# Recognizing an exposed hydrophobic turn on a DUF2147 protein

This site on a bacterial DUF2147 domain-containing protein poses a mixed chemical problem. A binder must enclose a turn rich in nonpolar side chains while accommodating exposed backbone groups and a charged rim. The starting design is a 72-residue helical minibinder. All structures and binding outcomes described here come from computation rather than experiment.

Target sequence: MKKPFKFLCFVLLVAASSAFAQNNAIVGQWQTIDDASGKPKAIVKIYEQDGNIYGKIIRLFLSAGEDPDPVCFKCTDERKNQKVIGMIILKGSKKRGSEWSGGTILDPENGKTYRCKIWLDEGQLKVRGYLGIFFRTQTWYRVK

Starting binder: QREERRQELLREYAEFIEQNPGVFAVEDEEGSEEEVRAIIAEDAGGDEEEYEIRYEVAMALAEKLREEKRRQ

The predicted pose of the binder on its target:
Amino acid sequence: MKKPFKFLCFVLLVAASSAFAQNNAIVGQWQTIDDASGKPKAIVKIYEQDGNIYGKIIRLFLSAGEDPDPVCFKCTDERKNQKVIGMIILKGSKKRGSEWSGGTILDPENGKTYRCKIWLDEGQLKVRGYLGIFFRTQTWYRVK
Amino acid sequence: QREERRQELLREYAEFIEQNPGVFAVEDEEGSEEEVRAIIAEDAGGDEEEYEIRYEVAMALAEKLREEKRRQ
């Protein structure tokens, strides 16, 4: 027999409202851009699990003649030879002040993983990847 | 070999810089020598020779990147 969930909802609403405002800001679907061509590259679904932020590729924008369902041949971990569509490429970021950090992002084209920082700027998602002391920042655009 | 490791790191970092427009170095934003050394030390995993090689590579490429941006 279920107990009255209403009491838990009241407590959770107070705490969840604060947590939802912070994490809900980047949860959703985001279009990535190929920096070289300026064209759409992928749709990444960002979601929260156990206080951590993850991102899964749910769609690729491919040119005619390209493999419609590519794998990550260059990956060196459990993602090696796994399908890129459906792959979790953003792992383990947590809200830290005004940004999400402490996690990594994988580039499925070269199989390399980078430390990352993520933040919102004017409704756009800034995703910064680092290799050593060097970094670059991409802008992802909200879908829907 | 030290020189082989140095060339390996040079290729990796240069590839990252060349493949991605808008690459910057941490020292350009923060200017913190402490932060730069901490990042390189973490990457080196406690190995002093790896640290020295990584530091040399990072400084050479950051200098080159800074010069290229100044000329533009």

Residues numbered above 100 belong to the target, and all others discussed belong to the binder. Each variant is made from and compared with the baseline, the best design so far.

## The helices around Leu131 and Phe134

The first variant combines E15S and F16P in helix 1, where Glu15 forms a salt bridge with Lys112 and Phe16 nestles among Tyr114, Leu131, Phe134 and Phe135. Predicted binding is far weaker. Ser15 has no lasting partner, Pro16 reaches only Leu131, and the binder loop's backbone hydrogen bonds rearrange. Lost charge pairing, lost aromatic packing and proline's strain on the helix may all contribute.

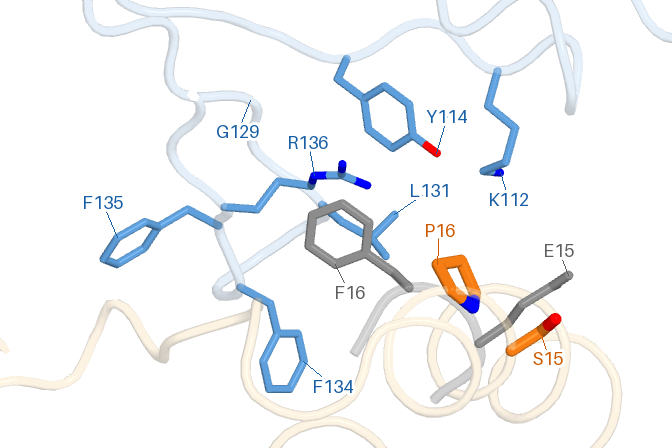
E15S and F16P near Lys112, Tyr114, Leu131 and Phe134, with old side chains gray, new ones orange and target residues blue. Here and below, any dashes link polar atoms that lie close in one sampled model; only those that persist from model to model count as bonds in the text.

F16L replaces the same aromatic ring, while V36L alters a helix 2 contact with Ile133. This variant ranks far lower. Its placement on the target is too uncertain to assign contacts, though leucine may be unable to fill the ring's space.

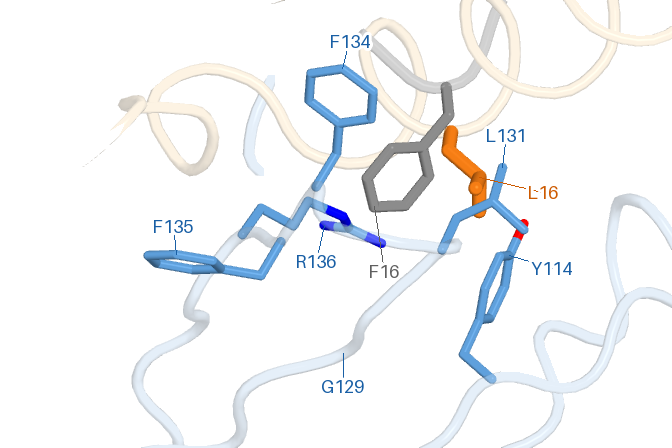
F16L overlaid on the earlier pose, beside Tyr114, Leu131, Phe134 and Phe135.

E68R reverses a charge in helix 3, where Glu68 has no regular target partner. Predicted affinity is essentially unchanged. Arg68 also stays clear of the target, which probably explains the indifference, and the edit is not kept.

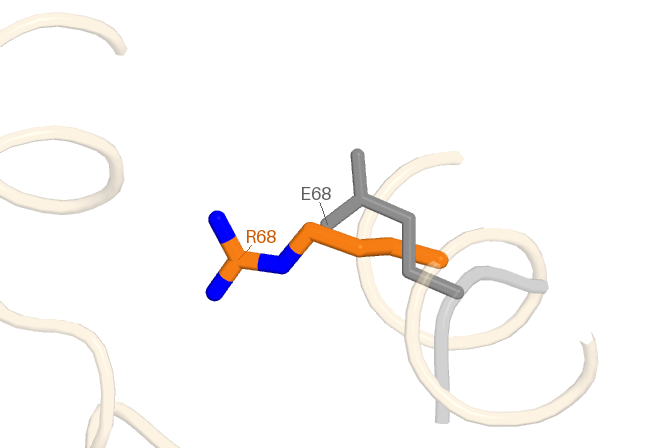
E68R, with no target residue near enough to show.

L65I changes a helix 3 leucine that rests against Phe134. The modelled interface deteriorates. Ile65 touches the same ring, so the contacts offer no explanation, although branching nearer the backbone may suit the helix less well.

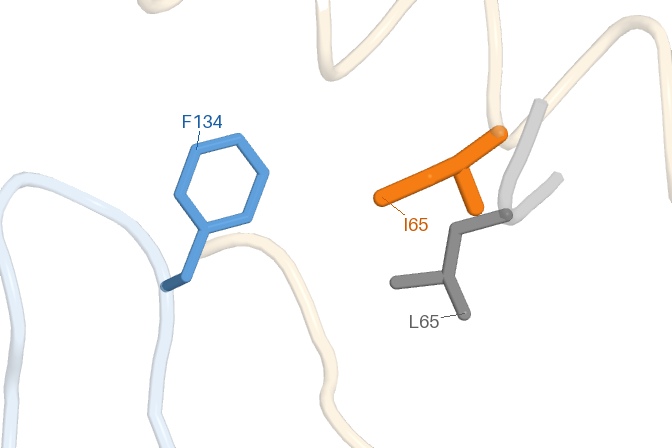
L65I beside target Phe134.

E12D shortens a helix 1 side chain lying against Leu131. The variant ranks about level with the baseline. Asp12 trades that contact for a salt bridge with Lys112, and Asp43 pairs with Arg115. Such pairs may yield little net benefit when water competes for them.

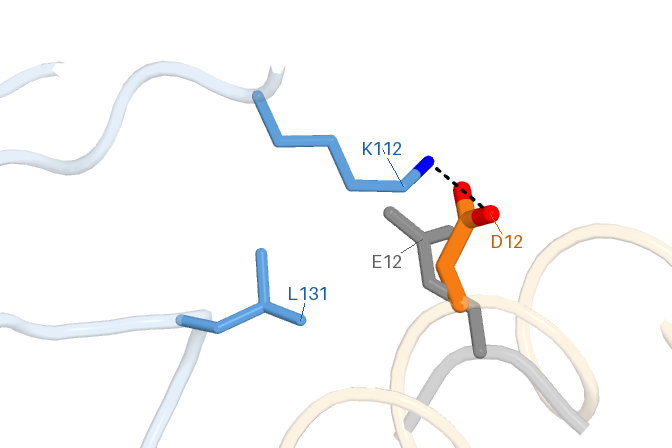
E12D near target Lys112 and Leu131.

Next, E12D accompanies V36N, altering the contacts with Leu131 and Ile133 respectively. Predicted binding stays about the same. Asp12 again pairs with Lys112, Asn36 still meets Ile133, and Glu30 engages Arg128 and Tyr130. Position 36 seems to tolerate a polar residue in this setting, but neither edit is retained.

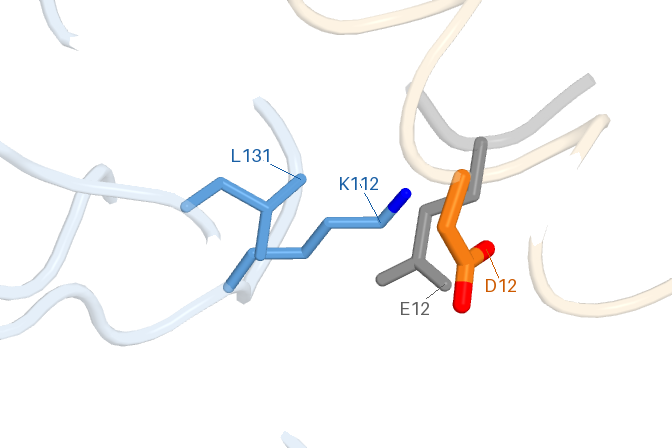
E12D in the double variant, near target Lys112 and Leu131.

F16L and A25Y together change the ring seated in the target's hydrophobic cluster and a loop alanine touching Phe134. Predicted affinity is far lower, and no reliable binding geometry emerges. Tyrosine could crowd the loop. Both variants containing Leu16 fare alike, casting suspicion on that edit without isolating it.

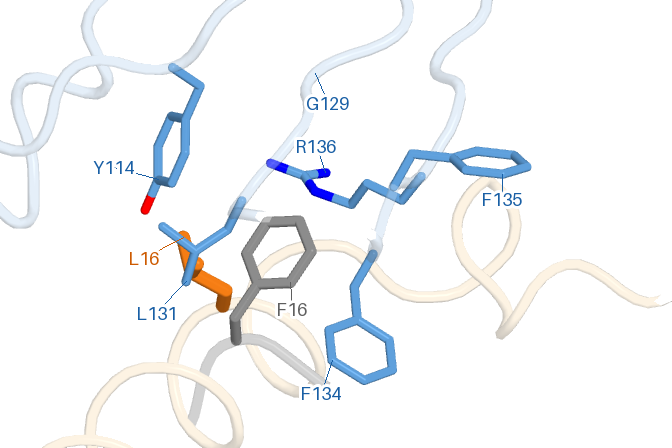
F16L superimposed on the earlier pose, among Tyr114, Leu131, Phe134 and Phe135.

## The binder loop and its surroundings

E12K reverses the charge beside Leu131, and P21D replaces a loop proline with no persistent target contact. Predicted binding is stronger, and both edits enter the baseline. Lys12 still lies against Leu131, while Asp21 grazes Arg136. Attraction to that arginine or a more relaxed loop could help, but the two edits' contributions cannot be separated.

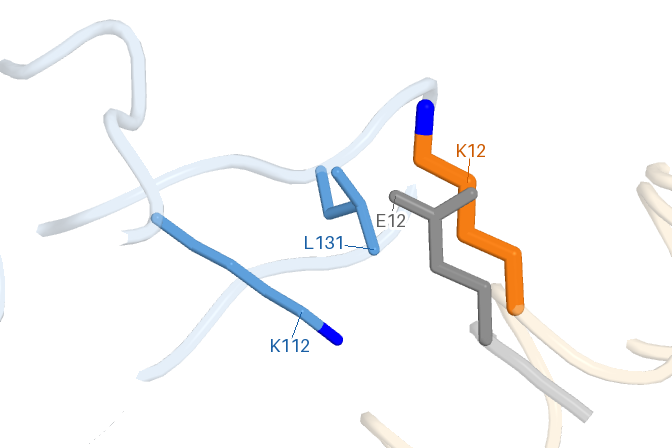
E12K near target Lys112 and Leu131.

K12E restores glutamate at the Leu131 contact, while V23L enlarges a loop residue touching Phe134. The variant ranks lower. Glu12 only brushes Leu131, and Leu23 lies against Arg136 instead of Phe134. Looser coverage of the nonpolar patch is a plausible cause, through either edit.

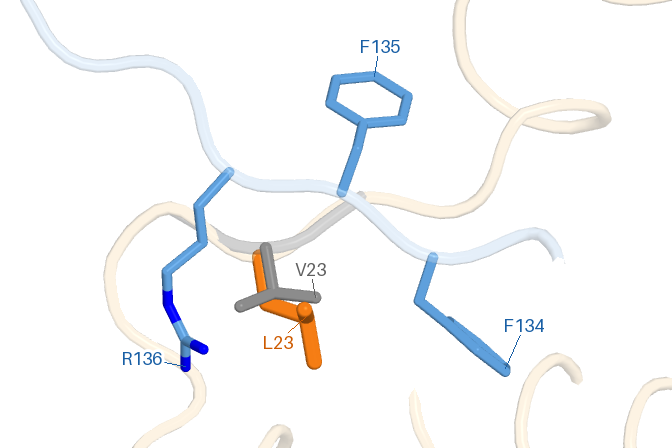
V23L beside target Phe134, Phe135 and Arg136.

D21W puts a large aromatic ring where aspartate lightly contacts Arg136. Predicted binding is much weaker. The binder can no longer be positioned with confidence, which suggests that this bulk, or the lost charge, unsettles the loop's fit.

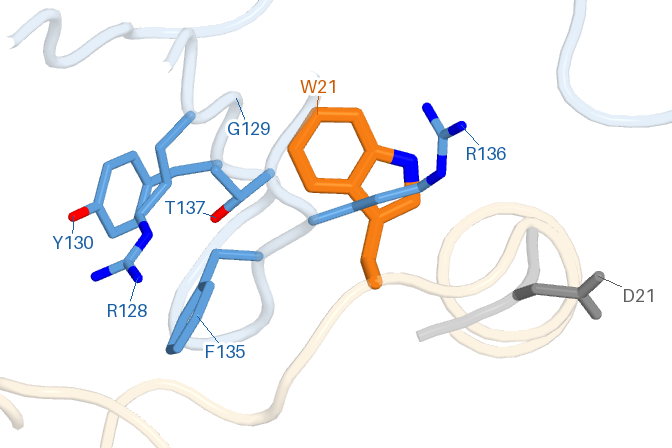
D21W overlaid on the earlier pose, near Arg128, Tyr130, Phe135 and Arg136.

F24T changes a loop residue that both leans on Phe135 and shares a backbone hydrogen bond with it, while D43T replaces the helix 2 partner of Arg115. Predicted affinity is lower. Thr24 preserves both kinds of contact, but Thr43 loses the salt bridge and Tyr13 leaves Gly132. The missing charge pair or threonine's smaller surface could be responsible.

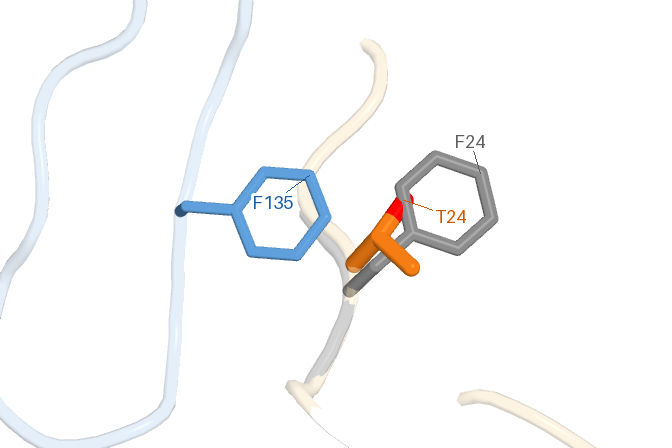
F24T beside target Phe135.

L61M alters a helix 3 contact with Phe134. The modelled interface is about as good as before, and leucine stays. Met61 covers the same ring and Val26 gains contact with Tyr130, so either nonpolar side chain appears adequate at position 61.

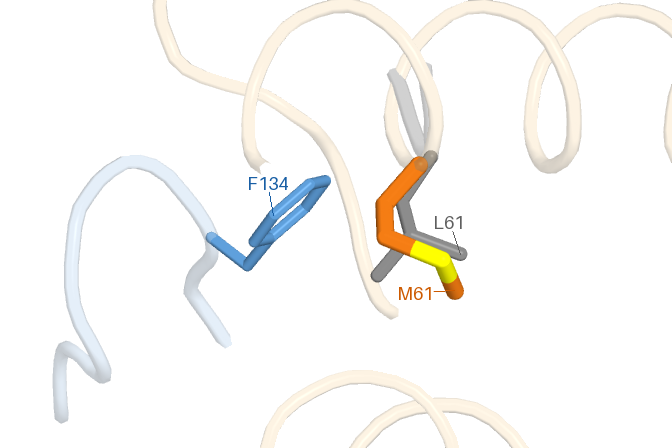
L61M beside target Phe134.

N20W enlarges the loop residue just after helix 1, which in this baseline rests against Arg136. The modelled interface improves, and the edit is carried forward. Trp20 keeps that contact, and neighboring Gln19 gains a hydrogen bond to Asn110. The broad indole probably offers arginine a better surface, as aromatic faces often do for cations.

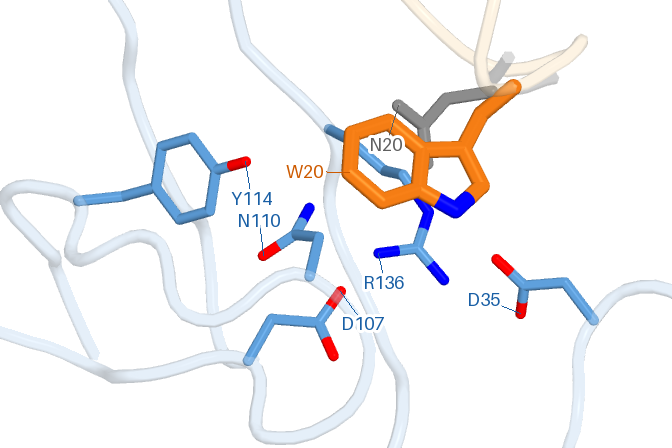
N20W near target Asp107, Asn110, Tyr114 and Arg136.

## The backbone and side chains of Ile133 to Phe135

F24R replaces the ring against Phe135, and A58Q lengthens a helix 3 residue touching Ile133. Predicted affinity is higher, making this the new baseline. Gln58 hydrogen-bonds to the Ile133 backbone and contacts both Ile133 and Phe134. Arg24 maintains the Phe135 interactions despite approaching the like-charged Arg128. Trp20 also reaches Asp107, while the Asp43 salt bridge and Leu65 contact disappear. Satisfying the turn's backbone is a likely benefit, though neither edit is tested alone.

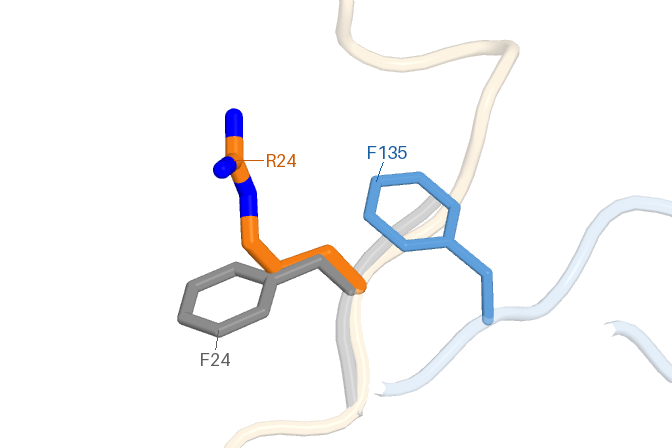
F24R beside target Phe135.

Q19L replaces the glutamine bonded to Asn110, and A25N changes the alanine against Phe134. The variant ranks far lower. Leu19 makes no stable contact, Asn25 touches Ile133 as well as Phe134, and Trp20 leaves Asp107. The cost may come from the lost hydrogen bond, from pressing an amide into nonpolar surroundings, or both.

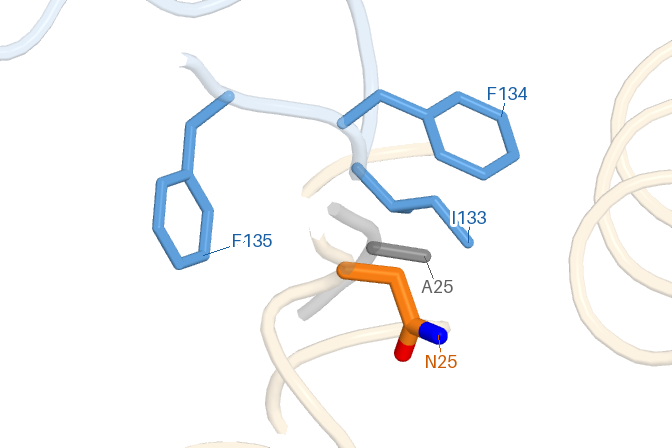
A25N beside target Ile133, Phe134 and Phe135.

V26A trims a loop valine that contacts Ile133 and Phe135 and pairs with the Ile133 backbone. Predicted binding is weaker. Ala26 keeps both Ile133 interactions but no longer reaches Phe135. That lost packing apparently outweighs a salt bridge gained between Glu29 and Arg128.

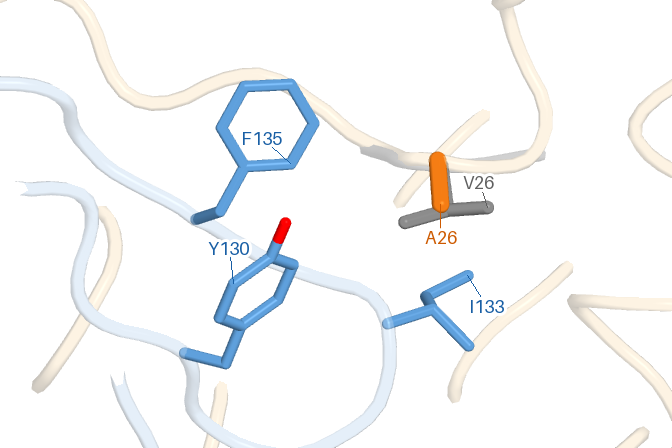
V26A near target Tyr130, Ile133 and Phe135.

Q58E puts a charge on the residue bonded to the Ile133 backbone, while L61Y enlarges a neighbor of Phe134. The modelled interface deteriorates sharply. Both positions keep their contacts, Lys12 leaves Leu131, and Asp43 and Leu65 regain their partners, so contacts alone hardly explain the drop. Burying a carboxylate or crowding in a tyrosine could be costly.

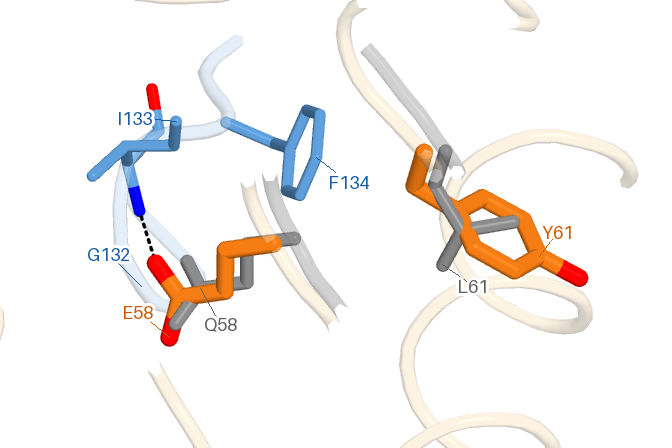
Q58E and L61Y around target Gly132, Ile133 and Phe134.

W20V shrinks the residue spanning Asp107 and Arg136, and V26A shortens the one spanning Ile133 and Phe135. Predicted affinity is lower. Val20 retains only Arg136 and Ala26 only Ile133, while Phe16 loses Phe135 and Gln19 loses Asn110. Reduced coverage is the likely cause, but since V26A is unfavorable alone, the share due to W20V is unclear.

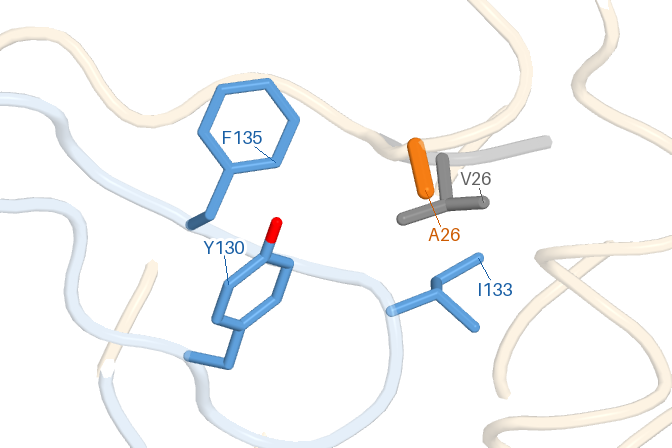
V26A in the double variant, near target Tyr130, Ile133 and Phe135.

R24E reverses the charge beside Phe135 and Arg128, while E27Q neutralizes a loop residue that skims Ile133. The ranking is essentially unchanged, and the baseline stands. Glu24 keeps the Phe135 interactions, Gln27 remains marginal, and Trp20 shifts from Asp107 to Tyr114. Removing the like-charge pairing brings no evident gain, suggesting that charge matters little at position 24.

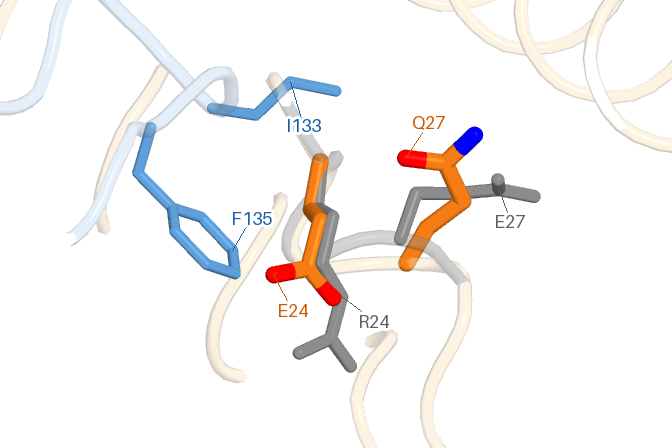
R24E and E27Q near target Ile133 and Phe135, with the old binder overlaid on the new pose.

## The interface as a whole

The best design carries E12K, N20W, P21D, F24R and A58Q. It ranks far higher than the starting design, and its interface is predicted with confidence.

Final binder: QREERRQELLRKYAEFIEQWDGVRAVEDEEGSEEEVRAIIAEDAGGDEEEYEIRYEVQMALAEKLREEKRRQ

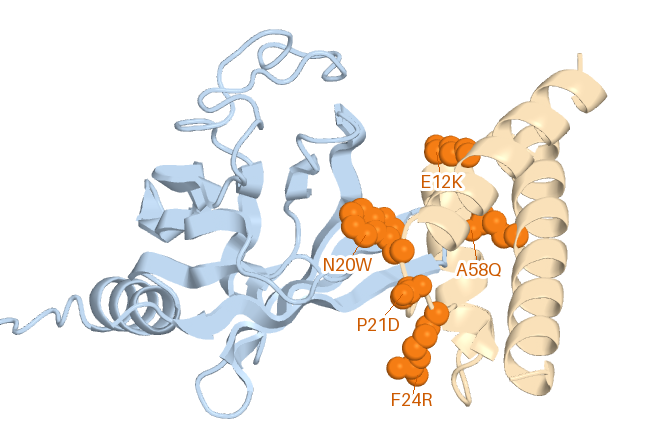
The final complex, with the target pale blue, the binder pale orange and side chains that differ from the start as orange spheres.

The predictions favor a close nonpolar enclosure of the target's Leu131, Ile133, Phe134 and Phe135. Aromatic Phe16 sits at its center, supported by Tyr13, Ile17, Ile39, Ile40, Ala62 and leucine or methionine at position 61. The loop pairs with the target backbone through positions 24 and 26. Position 24 accepts either charge, whereas position 26 does better with valine's reach than with alanine.

Around this core, the favored design has a broad aromatic at position 20 against Arg136, aspartate at 21, and neutral hydrogen-bonding glutamines at 19 and 58. Extra salt bridges bring no consistent predicted gain. The models argue against tryptophan at 21 and isoleucine at 65. On the less certain evidence of paired edits, they also discourage removing the ring at 16, enlarging Ala25, or combining an acid at 58 with tyrosine at 61.